A tryptophan in a target loop marks the site studied here, alongside a row of hydrophobic strand residues and a few acidic side chains. The target is an AB hydrolase-1 domain-containing protein from Adineta steineri, possibly just one domain of it, and the binder is a 63-residue minibinder. Nothing here is measured: the structures are predictions, and every statement about binding is inferred from them.

Target sequence: MPHAKLSAENHNLDLYYELHGSGKTKIIFIMGLMTDGGAWFSQTSFFRDQPEYQCVSYDNRGCGRSSAPLTFKYTTTQMAKDALALIDHLKWTECDVVGVSMGGMIALEFALLAPERILSLTLLATHAGGIACVRENKCQ

Starting binder: SNEYELYVFKVRLKSKDGERELTVPVVNFKRSDLTRNPKDFVFDILKAIFPDASSIEIEELPL

Folding the sequences together gives this model.
Amino acid sequence: MPHAKLSAENHNLDLYYELHGSGKTKIIFIMGLMTDGGAWFSQTSFFRDQPEYQCVSYDNRGCGRSSAPLTFKYTTTQMAKDALALIDHLKWTECDVVGVSMGGMIALEFALLAPERILSLTLLATHAGGIACVRENKCQ
Amino acid sequence: SNEYELYVFKVRLKSKDGERELTVPVVNFKRSDLTRNPKDFVFDILKAIFPDASSIEIEELPL
Repeated sequence: MPHAKLSAENHNLDLYYELHGSGKTKIIFIMGLMTDGGAWFSQTSFFRDQPEYQCVSYDNRGCGRSSAPLTFKYTTTQMAKDALALIDHLKWTECDVVGVSMGGMIALEFALLAPERILSLTLLATHAGGIACVRENKCQ
Repeated sequence: SNEYELYVFKVRLKSKDGERELTVPVVNFKRSDLTRNPKDFVFDILKAIFPDASSIEIEELPL
């Protein structure tokens, strides 16, 4: 089941996802800028080997194998609605959320949108090594 | 209940490309098996992101 066809409220996004494992503990991994959900492969492979976990990674709208709906711009609010629609598609009642960079912003907005669906947030937000590291490189 | 737990981890990570320092907040709204050991969860994620790290040191900051 590599694609979820989302509703008109998600601009009929055809969302590519990868589901790993069959455990009762659900984890969604949310990627940041300019990278598809395949960048989570090491993390999804690690948790896949644990019998208690089921995890999902996905390509954000306009990225990788997901479709690119014809809208003026993509927002983190809309991407949070996509994440909610994905866990609805998977029939997940609740999940742990892991986000990196912009994916951390999406995760925060997801928790504001549907707090009842969120067990926890783990935010791999930038510091001197992440976004700050990118800025330092550009400022050189 | 309306309980939640906040953890903030300071991470020092060493690799061939140098050292990095990360601050990783974890917010637990409801207890789950993952959130019983938030430090171990953060370590596993970071090891997967930085597989070539020679060390990953994680310190829980007091709040």

In the starting model, the binder's second strand pairs with the target strand at L121 and L123. The following binder loop runs past target L119, E94 and D96, and the binder's first helix rests on target F46, F47 and V98. Each step mutates the running best and is compared with it.

## Step 1: L22F

L22F has a neutral predicted effect. Binder L22, in the second strand, has no steady target contact, whereas the larger phenylalanine reaches target H127. The pose shifts: binder R36 gains a salt bridge to target D96, but binder K30 loses its backbone hydrogen bond to target L119 and binder L34 leaves target T25 and I27. Gains and losses may cancel, and the mutation is not kept.

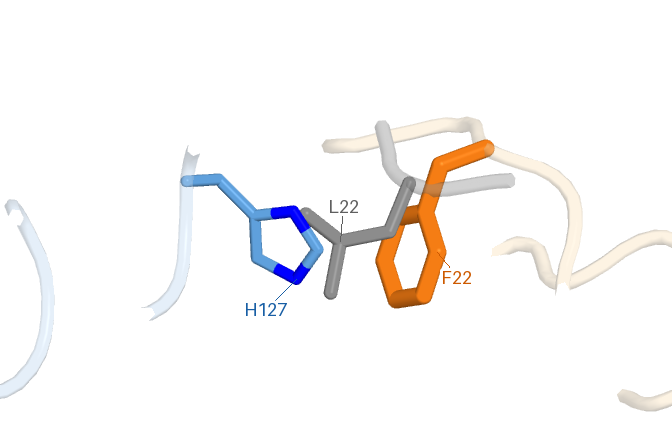
Binder L22F beside target H127, with the old side chain in gray, the new one in orange and target residues in blue. Dashes in these pictures mark polar contacts in a single prediction; some don't hold up in repeat predictions, and the text doesn't count them.

## Step 2: F29P

F29P is predicted to destabilize the complex. Binder F29, in the loop after the second strand, lies against target I118, L119 and L121 and forms a backbone hydrogen bond with L119. The variant cannot be placed reliably on the target. Proline has no amide hydrogen and restricts the backbone, so it probably suits this extension of the strand pairing poorly. The starting design stays.

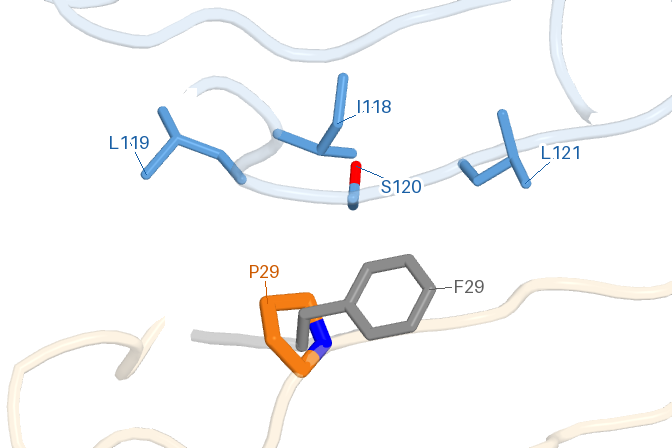
Binder F29P with target I118, L119, S120 and L121.

## Step 3: R20Q+V24S

The calculation disfavors R20Q+V24S. Both positions lie in the binder's second strand, where R20 makes no lasting contact and V24 rests on target L124. The variant's binding mode is uncertain. Putting a small polar serine against a leucine is the likelier cause, although the mutations are not tested apart. Both are dropped.

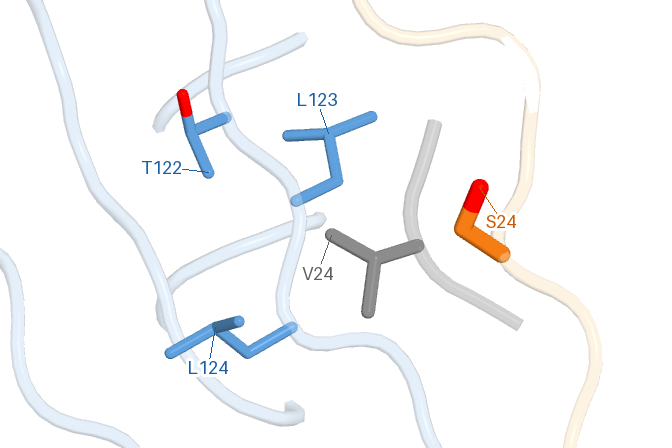
Binder V24S, laid onto the earlier design's pose, with target T122, L123 and L124.

## Step 4: V26A+I45T

For V26A+I45T, the predicted effect is negative. Binder V26 sits on target T122 from the strand, while binder I45 meets target F47, V98 and T122 from the helix. No dependable pose emerges for the variant. Alanine removes bulk and threonine adds a hydroxyl at the same largely nonpolar patch, so either could be responsible. Neither is kept.

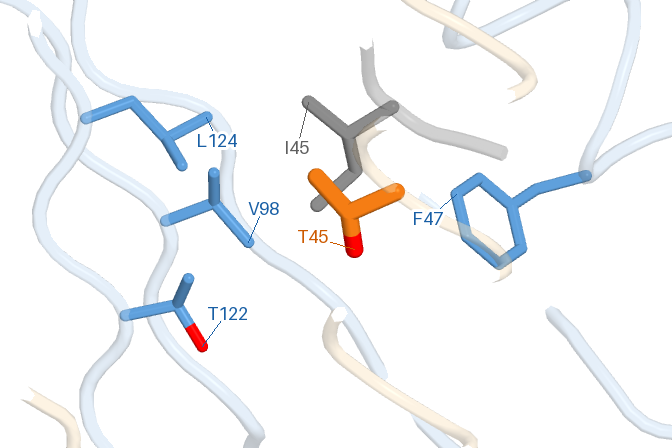
Binder I45T with target F47, V98, T122 and L124.

## Step 5: L22M+D44E

L22M+D44E leaves the predicted stability about the same. Binder M22 only grazes target A125, and in the helix, binder E44 lies against target F46 just as D44 does. Binder R36 picks up target D96 and S120, while binder K30 and L34 lose the same contacts as in step 1. The new side chains seem to add little, and the running best is unchanged.

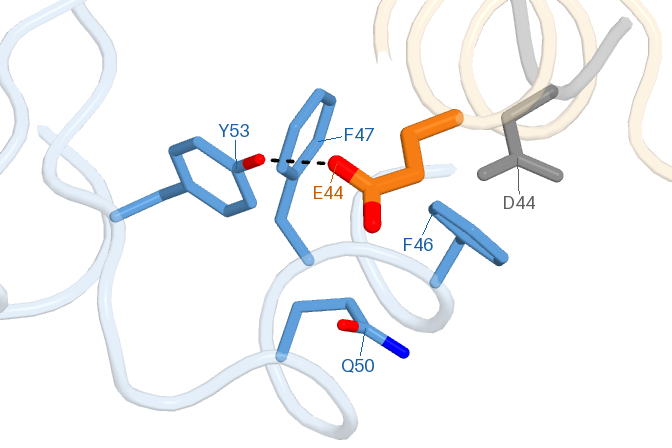
Binder D44E with target F46, F47, Q50 and Y53.

## Step 6: E21D

E21D is neither favored nor disfavored by the calculation. This binder strand position holds no steady target contact with either acid, so shortening it plausibly matters little. The changes at binder R36, K30 and L34 seen in step 1 recur, which suggests they are not specific to one mutation. E21 stays.

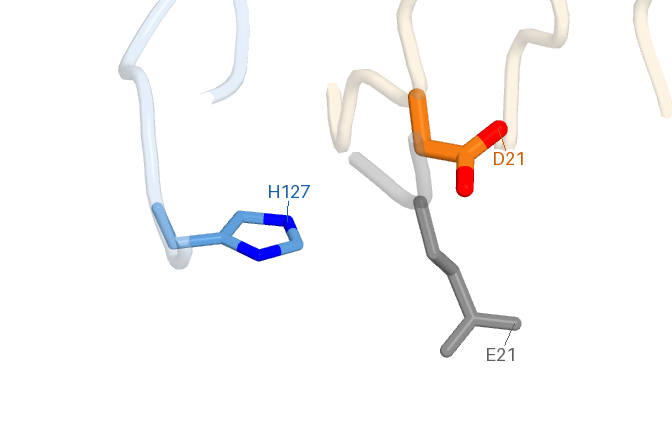
Binder E21D near target H127.

## Step 7: R20L+F29L

R20L+F29L is predicted to stabilize the complex. Binder position 20 has no consistent contact before or after. Binder L29 keeps target I118 and the backbone hydrogen bond to L119, and touches S120 in place of the L119 and L121 packing.

The pose moves as well. Binder K30 now lies against target E116, and binder R36 bonds with target D96 and S120, while binder L34 leaves target T25, I27 and Y53. A smaller hydrophobic residue at 29 may let the loop settle differently, but neither mutation can be credited alone. The pair becomes part of the running best.

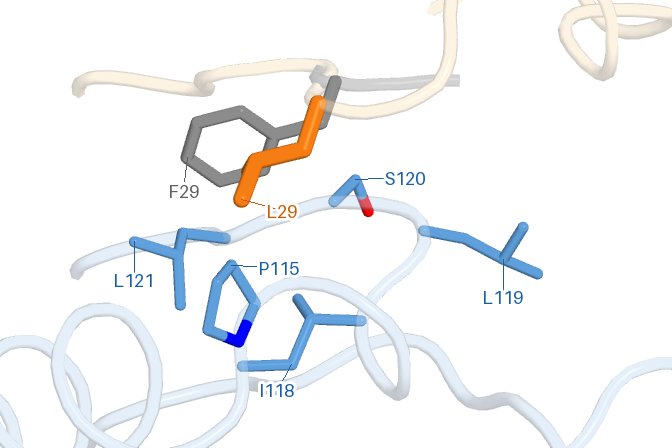
Binder F29L with target P115, I118, L119, S120 and L121.

## Step 8: D33K

The predicted effect of D33K is positive. In the binder loop, D33 holds a negative charge close to target E94. Lysine forms a salt bridge with that glutamate and also lies against target L119. Turning repulsion into attraction is the likely reason for the gain, which comes even though binder F50 loses touch with target W40. D33K is carried forward.

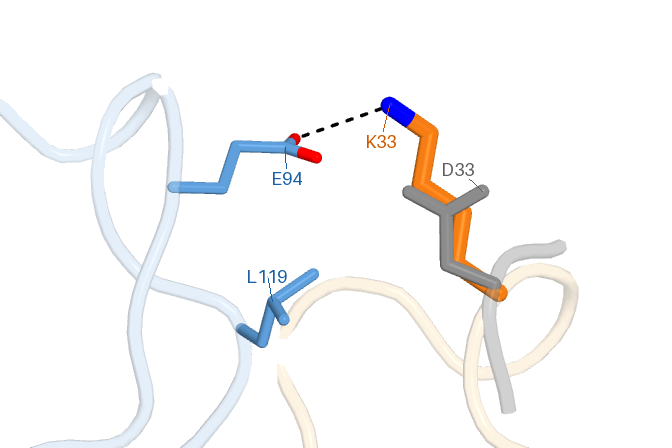
Binder D33K with target E94 and L119.

## Step 9: E21Q+I45L

E21Q+I45L is strongly disfavored by the calculation. Binder position 21 stays clear of the target. Binder I45 contacts target V98 and T122, and leucine adds target F29 and F47.

The rest of the helix rearranges its contacts, however. Binder D44 gives up its hydrogen bond to target Y53, and binder F41 moves from target D96 to F47 and V98. Leucine branches farther from the backbone than isoleucine and may seat the helix less well, though E21Q could contribute. Touching more residues does not ensure a better prediction, and the pair is discarded.

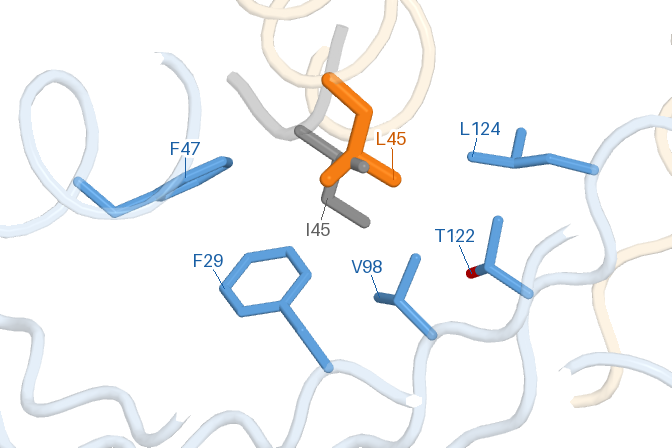
Binder I45L with target F29, F47, V98, T122 and L124.

## Step 10: P25T+I49L

The calculation favors P25T+I49L. In the binder strand, T25 keeps the backbone hydrogen bond to target L123 but not proline's packing against it. In the helix, binder L49 covers target F29 and W40, as isoleucine does.

Binder T23 gains a backbone hydrogen bond to target A125, and binder F50 returns to target W40, while binder L29 leaves target S120. Threonine suits a β-strand better than proline and may allow the longer pairing, but the two contributions are not separated. Both mutations join the running best.

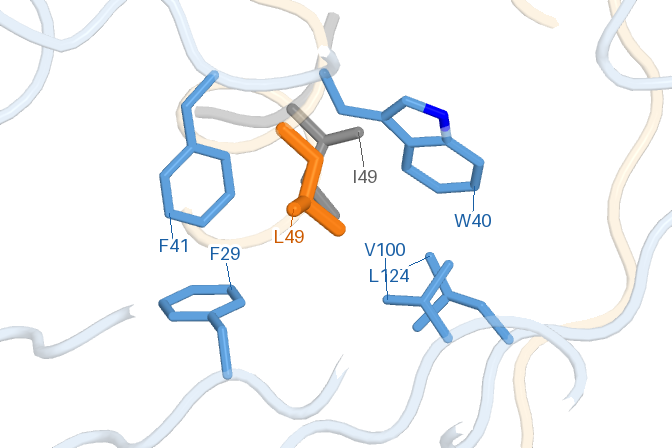
Binder I49L with target F29, W40, F41, V100 and L124.

## Step 11: T23I+L34I

With T23I+L34I, the predicted effect is negligible. Binder I23 keeps the hydrogen bond to target A125, as expected for a bond made by the backbone. In the loop, binder L34 rests on target L119, whereas isoleucine only brushes L119 and S120. That looser contact has no evident cost in this pair, which is not adopted.

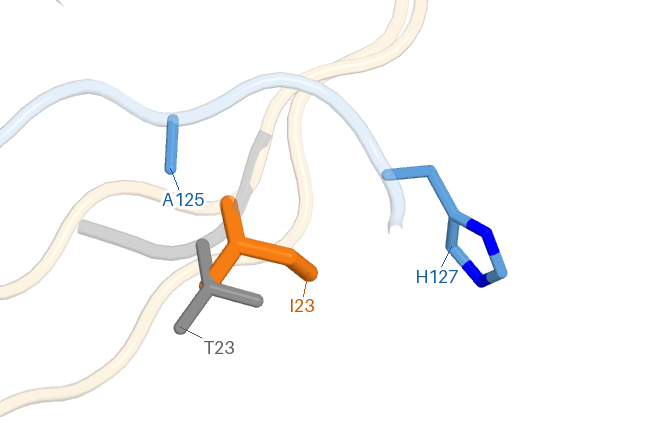
Binder T23I with target A125 and H127.

## Step 12: E19Q+K30G

E19Q+K30G is predicted to destabilize the complex severely. Binder E19, in the strand, loses only a faint contact with target C133. Binder K30 has much more to lose: a salt bridge to target E94, hydrogen bonds to the backbones of target E116 and L119, and packing against both. Glycine retains just a light touch on L119.

The pose shifts, and binder K33 also loses target E94. Removing the lysine probably unanchors the loop, although K30G is not tested alone. The running best stands.

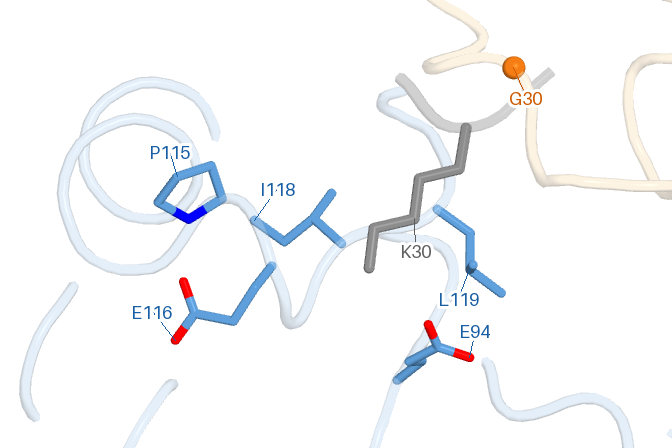
Binder K30G with target E94, P115, E116, I118 and L119.

## Step 13: K30L+K33E

The predicted effect of K30L+K33E is strongly negative. Binder L30 lies against target E116, I118 and L119 and keeps the backbone bond to L119, but it cannot form lysine's salt bridge to E94 or its hydrogen bond to E116. Binder E33 loses both E94 and L119 and finds no other steady partner.

Binder R36 and D44 also lose their hydrogen bonds to target S120 and Y53. As in step 12, neither position pairs with target E94, suggesting that hydrophobic packing cannot replace positive charge here. Both lysines stay.

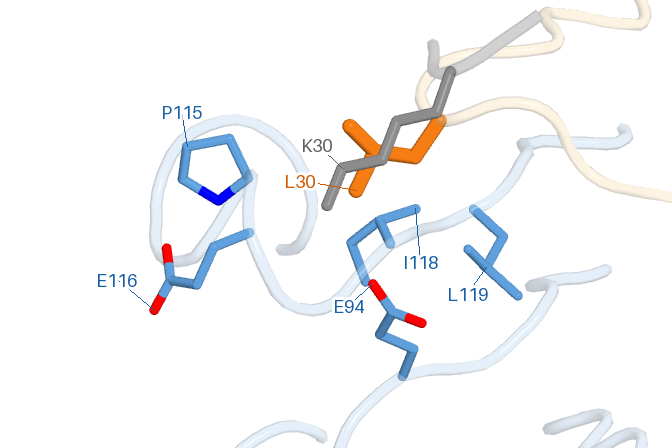
Binder K30L with target E94, P115, E116, I118 and L119.

## Step 14: I45V

I45V is predicted to leave the complex about as stable as before. In the running best, binder I45 touches target F29 and V98, and the shorter valine keeps only V98. Valine is both nonpolar and β-branched, which may explain why it is tolerated when the pairs containing threonine or leucine are not. With no gain, I45 is retained.

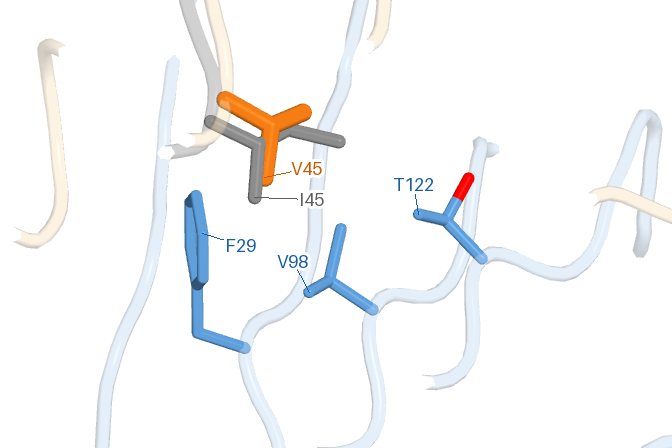
Binder I45V with target F29, V98 and T122.

## Step 15: E19I+T23I

The calculation is indifferent to E19I+T23I. Binder I19 loses the glutamate's marginal contact with target C133, and binder I23 again preserves the backbone bond to target A125. Binder F50 slips off target W40 without an apparent penalty. The added hydrophobic side chains find no new packing, and neither is kept.

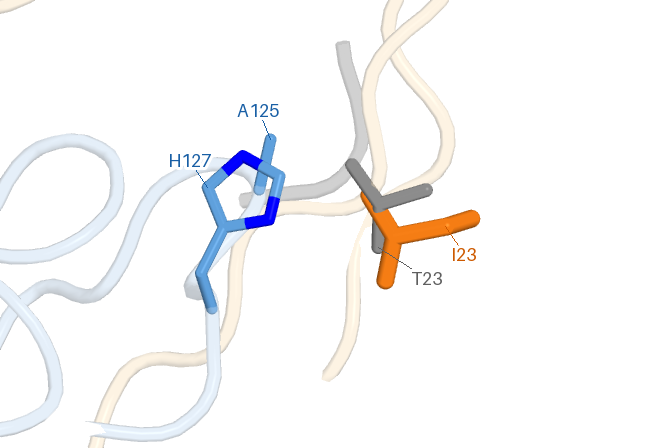
Binder T23I with target A125 and H127.

## Step 16: E19I

On its own, E19I has no appreciable predicted effect. The contacts of binder position 19 with target C133 and of binder F50 with target W40 disappear as in step 15, so T23I is not needed for either loss. Position 19 appears too peripheral for this swap to matter, and E19 stays.

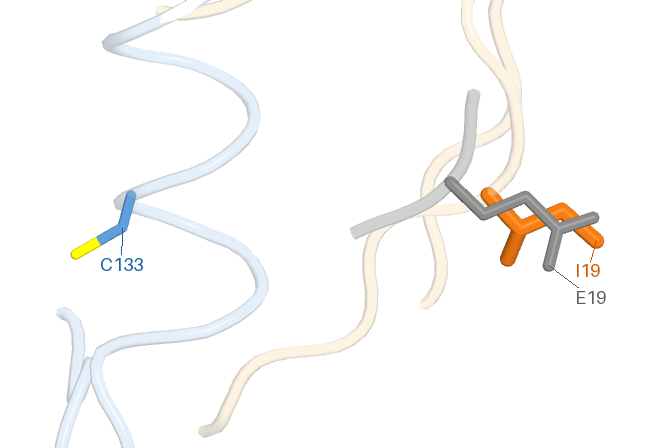
Binder E19I near target C133.

## Step 17: D17E+E19I

D17E+E19I also comes out neutral in the calculation. Binder D17, in the loop before the second strand, skims target C133, as does E19. Neither replacement holds a steady contact, and binder F50 again leaves target W40. The longer acid seems to offer nothing at this edge, and the running best is unchanged.

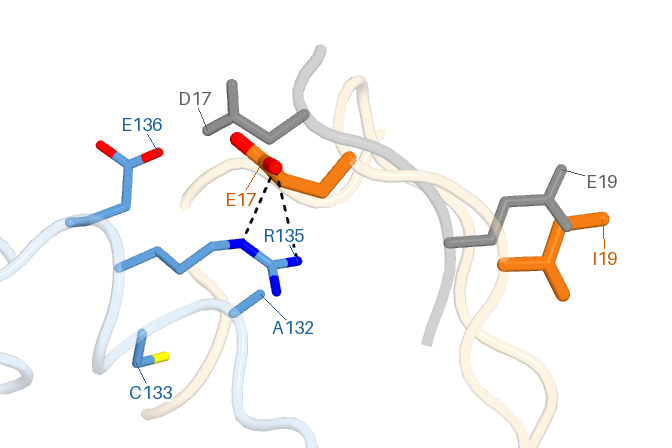
Binder D17E+E19I with target A132, C133, R135 and E136.

## The best design and what the target favors

The best design comes from step 10 and carries R20L+P25T+F29L+D33K+I49L. It is predicted to form a much more stable complex than the starting binder, with a confidently modelled interface.

Final binder: SNEYELYVFKVRLKSKDGELELTVTVVNLKRSKLTRNPKDFVFDILKALFPDASSIEIEELPL

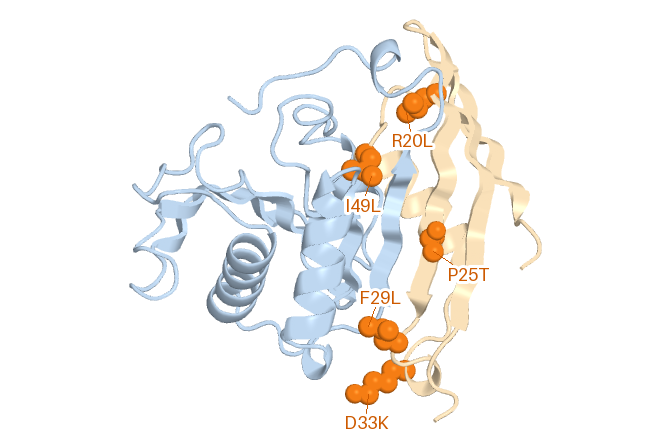
The final complex, with the target in pale blue, the binder in pale orange and the side chains that differ from the start as orange spheres.

The predictions favor a binder strand whose backbone pairs with target A125, L123, L121 and L119, here through binder T23, T25, V27, L29 and K30. Nonpolar side chains line this strand, with binder L22 and V24 on target L124, V26 on T122 and L29 on I118. The best design has no proline along this stretch, and variants with proline at 29, serine at 24 or alanine at 26 are disfavored, the latter two within pairs.

In the binder loop, the calculation favors positive charge: K30 and K33 meet target E94, and R36 meets target D96. D33K is the one gain traced to a single mutation. Avoid an acid at 33 or the loss of lysine at 30.

On the helix side, the models favor isoleucine or valine at binder 45 against target V98, and a hydrophobic residue at 49 over target F29 and W40. Binder F41 rests on target I27 and Y53, and binder D44 hydrogen bonds to Y53. Threonine and leucine at 45 appear only in disfavored pairs and are best treated with caution. The neutral swaps at binder 17, 19, 21, 22 and 23 suggest some freedom there, but little predicted gain.